The starting design was a 118-residue nanobody against a LuxR family transcriptional regulator from Gammaproteobacteria.

Target sequence: MEEFRKLIVLANREPPGNLPLLAQSLGFSVEVVRDDIQAVEKLEDSCLLAIPFSGLRLDKHGLPATVRQAMQLSPIFLYQVESRLVDPRTALMLGIRGLIYRDEQLDQVLLAVKLLMRGQLYFDRALLSAMVDDMLRQRQAQGVEQADMSAMMSLTRQERRIIELVGEGARNKEIAYNLNISAHTVKAHLSSIFRKTQSRNRVELLRWAQQLSRGQKMMA

Starting nanobody: QVQLQESGGGLVQAGGSLRLSCAASAAISSFYLMGWYRQAPGKERAAAAAAKLSGVTWAADSVKGRFTISRDNAKNTVYLQMNSLKPEDTAVYYCAAYLGSPSSYDYWGQGTQVTVSS

All structures were predicted, and every binding outcome was inferred from them rather than measured.

The nanobody sat on a largely helical surface. Its Leu33, Tyr37, Ala47, Ala50 and Trp58 gathered around target Met153, while Lys52 in CDR2 formed a salt bridge with target Glu145. CDR3 met a charged patch comprising target Arg157, Arg160 and Glu164. All mutations were in the nanobody, and each variant was compared with the working design, the best one so far.

## Variant 1: S54N + W58Y

In CDR2, Ser54 grazed target Glu145, and Trp58 lay against target Met149, Ser150 and Met153. Predicted affinity was lower, and both mutations were dropped. The variant could not be placed reliably on the target. A smaller ring may have covered the methionines less well, but neither mutation was tested alone.

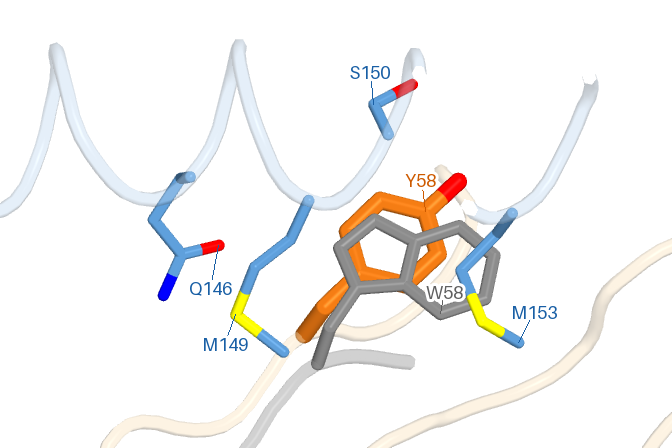
W58Y is shown with the old side chain in gray, the new one in orange, and target Gln146, Met149, Ser150 and Met153 in blue. In every panel, a dashed line is a polar contact in that particular model; some don't hold up in repeat predictions, and the text doesn't count them.

## Variant 2: L99S

Leu99 in CDR3 only brushed target Gln216. Predicted binding was essentially unchanged, so leucine stayed. Serine made no persistent contact, suggesting that this position contributed little.

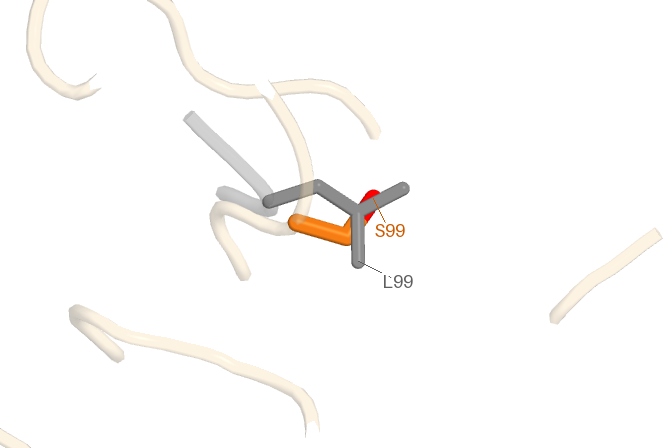
L99S is shown with no target residue near enough to draw.

## Variant 3: Y32T

Tyr32 in CDR1 rested on target Met152. Its replacement was computed to be unfavorable and was discarded. Threonine held no steady contact, probably because it lacked the aromatic ring's reach.

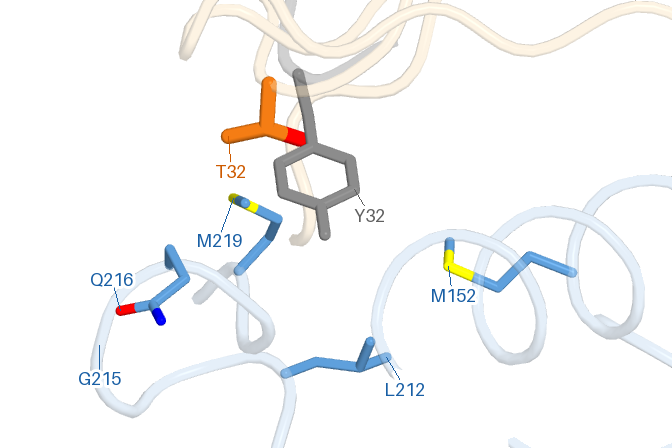
Y32T is shown with target Met152, Leu212, Gln216 and Met219.

## Variant 4: V56H

Val56 in CDR2 touched target Glu145 and Met149. The mutation was computed to be neutral and was not kept. Histidine retained only Glu145, a loss perhaps offset by new CDR3 contacts with target Gln216 and Glu164.

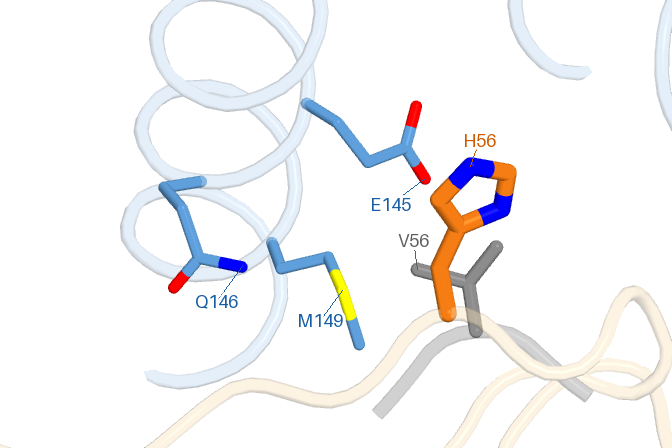
V56H is shown with target Glu145, Gln146 and Met149.

## Variant 5: S101F

Ser101 in CDR3 scarcely reached target Gln216. The mutation was predicted to boost binding greatly and entered the working design. Phenylalanine nestled against target Met152, Leu155, Trp208, Ala209 and Leu212 and made a backbone hydrogen bond to Gln216. Burial of this hydrophobic patch, beyond the reach of a small polar serine, likely explained the gain.

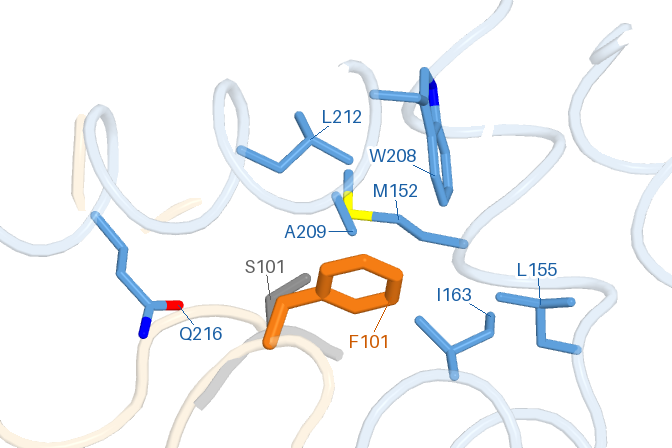
S101F is shown with target Met152, Leu155, Trp208, Ala209, Leu212 and Gln216.

## Variant 6: A50V

Ala50 in CDR2 sat against target Met153. Valine was predicted to destabilize the complex severely and was rejected. No reliable binding arrangement emerged, suggesting that there was no room for a branched side chain here.

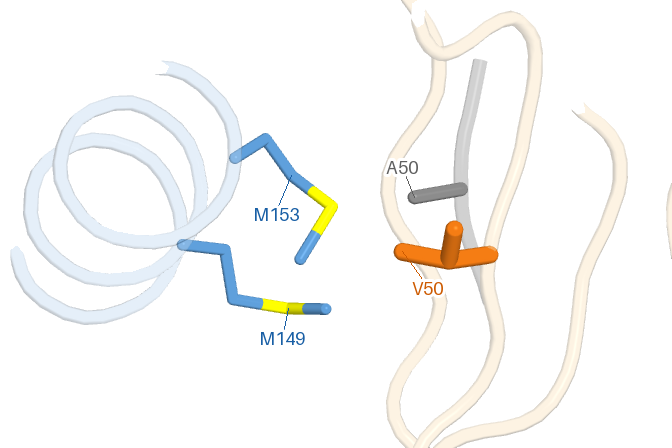
A50V is shown with target Met149 and Met153.

## Variant 7: S30R + F101L

Ser30 in CDR1 had no lasting target contact, whereas Phe101 covered the hydrophobic patch. Predicted affinity hardly moved, and the working design stood. Arg30 also found no partner. Leu101 kept only target Met152 and the backbone bond to Gln216, while binder Ser104 gained contact with target Arg160. The contacts did not explain why the lost packing cost so little.

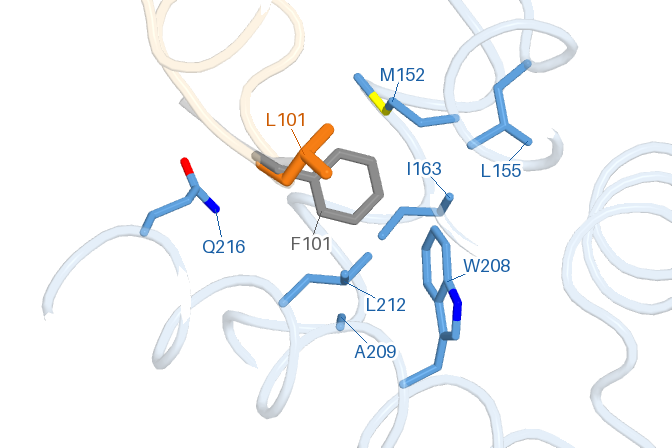
F101L is shown with target Met152, Leu155, Trp208, Leu212 and Gln216.

## Variant 8: P102L + S104A

In CDR3, Pro102 lay on target Ile163 and Glu164, while Ser104 touched target Arg161 and hydrogen-bonded to Glu164. The pair left predicted binding about level and was not retained. Leu102 met target Ile163 and Leu212, and Ala104 made a backbone hydrogen bond to target Arg157. New hydrophobic contact may have balanced the lost Glu164 bonds.

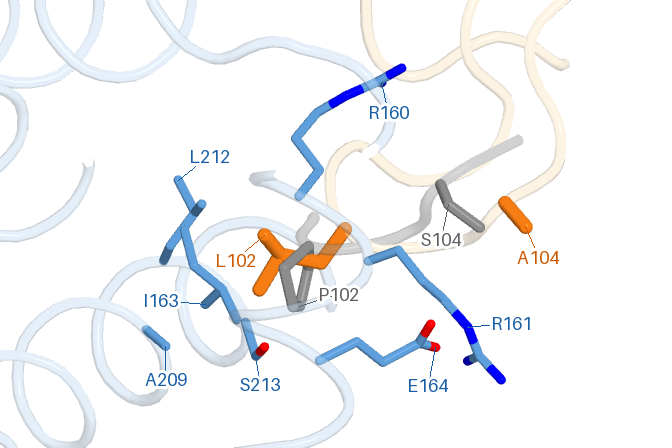
P102L + S104A is shown with target Arg161, Ile163, Glu164 and Leu212.

## Variant 9: K52A + S104A

Lys52 paired with target Glu145 and touched Met149, while Ser104 engaged target Arg161 and Glu164. The computed effect was neutral, and neither alanine was kept. Ala52 still touched Met149, Ala104 contacted target Arg160, Arg161 and Glu164, and binder Tyr32 gained a hydrogen bond to Glu145. The salt bridge and serine hydroxyl therefore seemed replaceable.

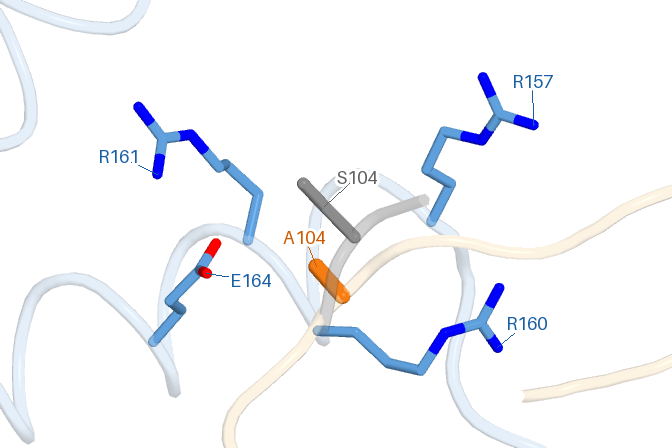
S104A is shown with target Arg157, Arg160, Arg161 and Glu164.

## Variant 10: D106K

Asp106 in CDR3 formed salt bridges with target Arg157 and Arg160. Reversing its charge was predicted to diminish binding, so aspartate remained. Lysine found no stable partner, plausibly because the arginines repelled it.

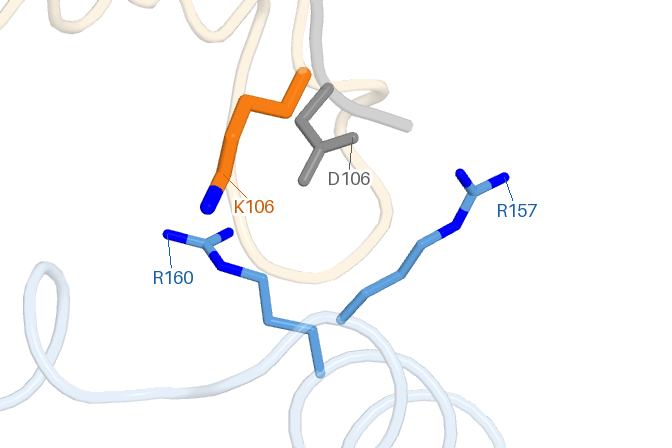
D106K is shown with target Arg157 and Arg160.

## Variant 11: F101L + P102L

Phe101 occupied the hydrophobic patch, and Pro102 touched target Ile163 and Glu164. Predicted affinity was higher, and both leucines joined the working design. Leu102 took over target Trp208, Ala209 and Leu212. Leu101 lay against target Met152, Gln216 and Met219, with backbone hydrogen bonds to Arg160 and Gln216. Neither mutation had brought a gain in its earlier pairing, suggesting that the two worked by sharing the hydrophobic surface.

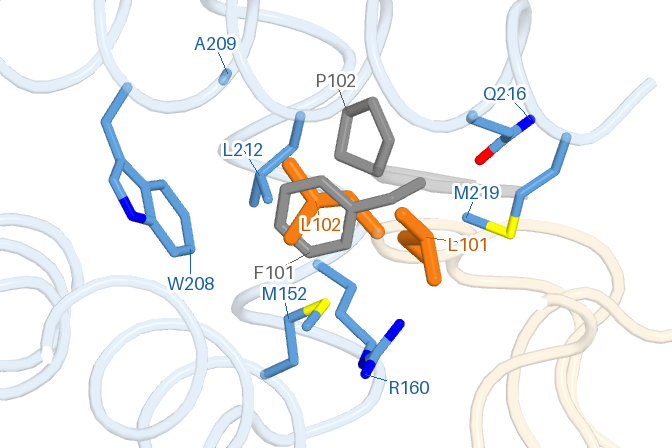
F101L + P102L is shown with target Met152, Arg160, Trp208, Ala209, Leu212, Gln216 and Met219.

## Variant 12: A50R + L53F

In CDR2, Ala50 adjoined target Met153, and Leu53 skimmed target Met219. The combination was computed to be highly unfavorable and was dropped. It yielded no dependable placement. Crowding by arginine would agree with the A50V result, although L53F could also have contributed.

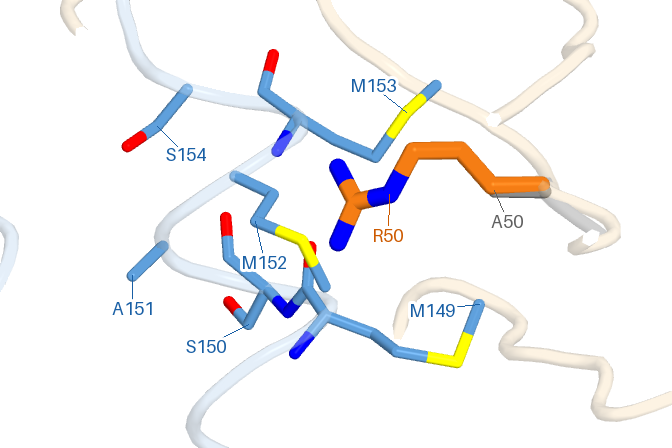
A50R is shown laid onto the earlier design's pose, with target Met149, Ser150, Met152 and Met153.

## Variant 13: L102P

Leu102 covered target Trp208, Ala209 and Leu212. With proline restored, predicted affinity was much lower, and leucine was kept. Proline only grazed target Met152, Glu164 and Ser213, while binder Leu101 gained target Leu212 but lost its backbone bond to Arg160. Alongside Leu101, Leu102 apparently supplied both packing and a suitable loop shape.

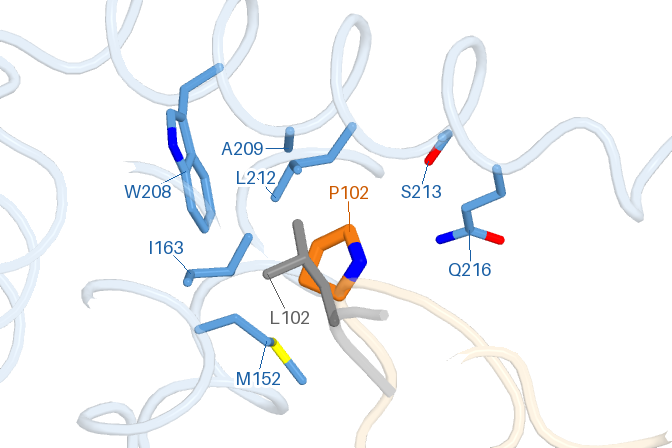
L102P is shown with target Met152, Trp208, Ala209, Leu212 and Ser213.

## Variant 14: V56T

Val56 now touched only target Glu145. Threonine made little difference to predicted binding and was not adopted. It added a hydrogen bond to Glu145 and contact with target Met149, but the cost of taking its hydroxyl out of water may have cancelled any benefit.

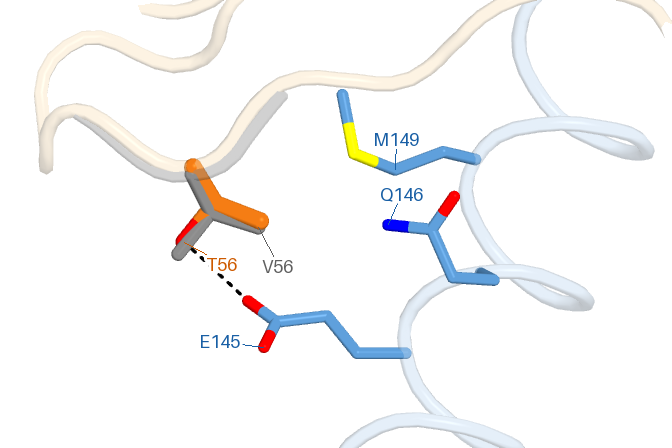
V56T is shown with target Glu145, Gln146 and Met149.

## Variant 15: S54T

Ser54 by now rested on target Met219. Predicted affinity stayed similar, and serine remained. Threonine kept the same contact, so its extra methyl group seemingly added little.

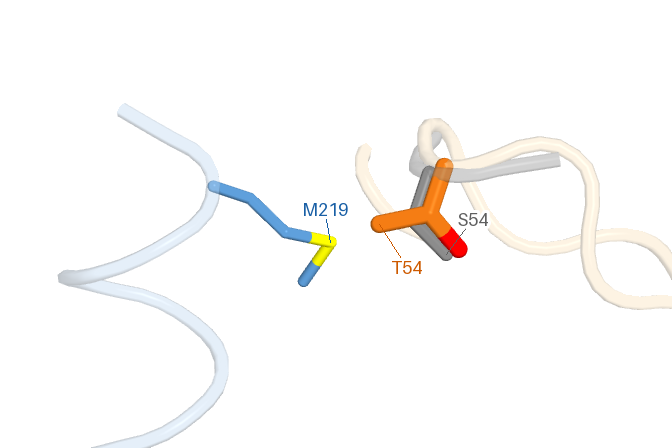
S54T is shown with target Met219.

## Variant 16: L53F + D106L

Leu53 lightly touched target Met219, and Asp106 formed a salt bridge with target Arg157. The mutations were predicted to destabilize the complex strongly and were discarded. Phe53 met target Gly215 and Met219, but Leu106 had no regular partner, and binder Leu33, Lys52 and Ser54 lost methionine contacts. Removing the negative charge probably hurt, as with D106K, though L53F may have shared responsibility.

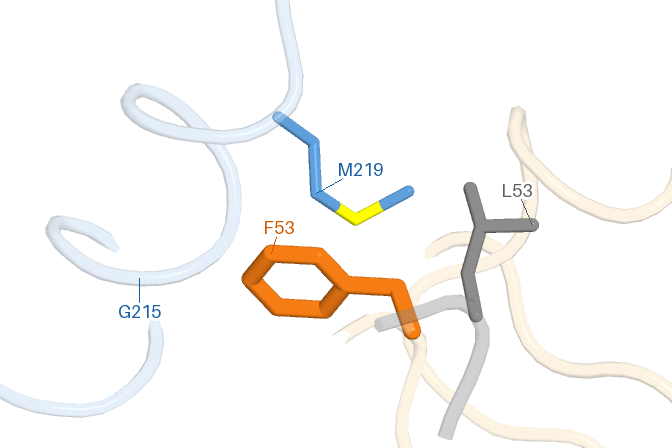
L53F is shown with target Gly215 and Met219.

## The final design and the target's preferences

Variant 11 was the best overall. It differed from the start by S101L + P102L and had much higher predicted affinity, with a confidently modelled interface.

Final nanobody: QVQLQESGGGLVQAGGSLRLSCAASAAISSFYLMGWYRQAPGKERAAAAAAKLSGVTWAADSVKGRFTISRDNAKNTVYLQMNSLKPEDTAVYYCAAYLGLLSSYDYWGQGTQVTVSS

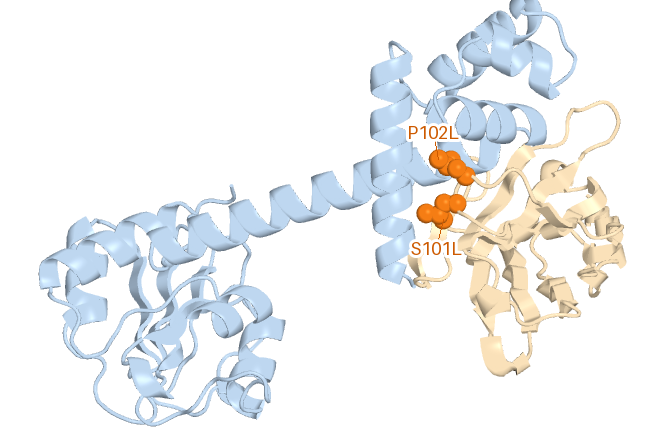
The final complex is shown with the target in pale blue, the binder in pale orange, and side chains that differ from the start as orange spheres.

The predictions favored sizeable hydrophobic side chains at binder positions 101 and 102, best of all paired leucines spanning target Met152, Trp208, Ala209, Leu212 and Met219. They also favored an acidic residue at 106 facing target Arg157, an aromatic tyrosine at 32, and a small alanine at 50 against target Met153, probably with Trp58 beside it.

Binder positions 30, 52, 56, 99 and 104 tolerated the substitutions tried, as did 54 with threonine, but offered no predicted gain. The predictions argued against enlarging Ala50, shortening Tyr32 to threonine, placing proline after Leu101, or putting a positive or hydrophobic side chain at 106.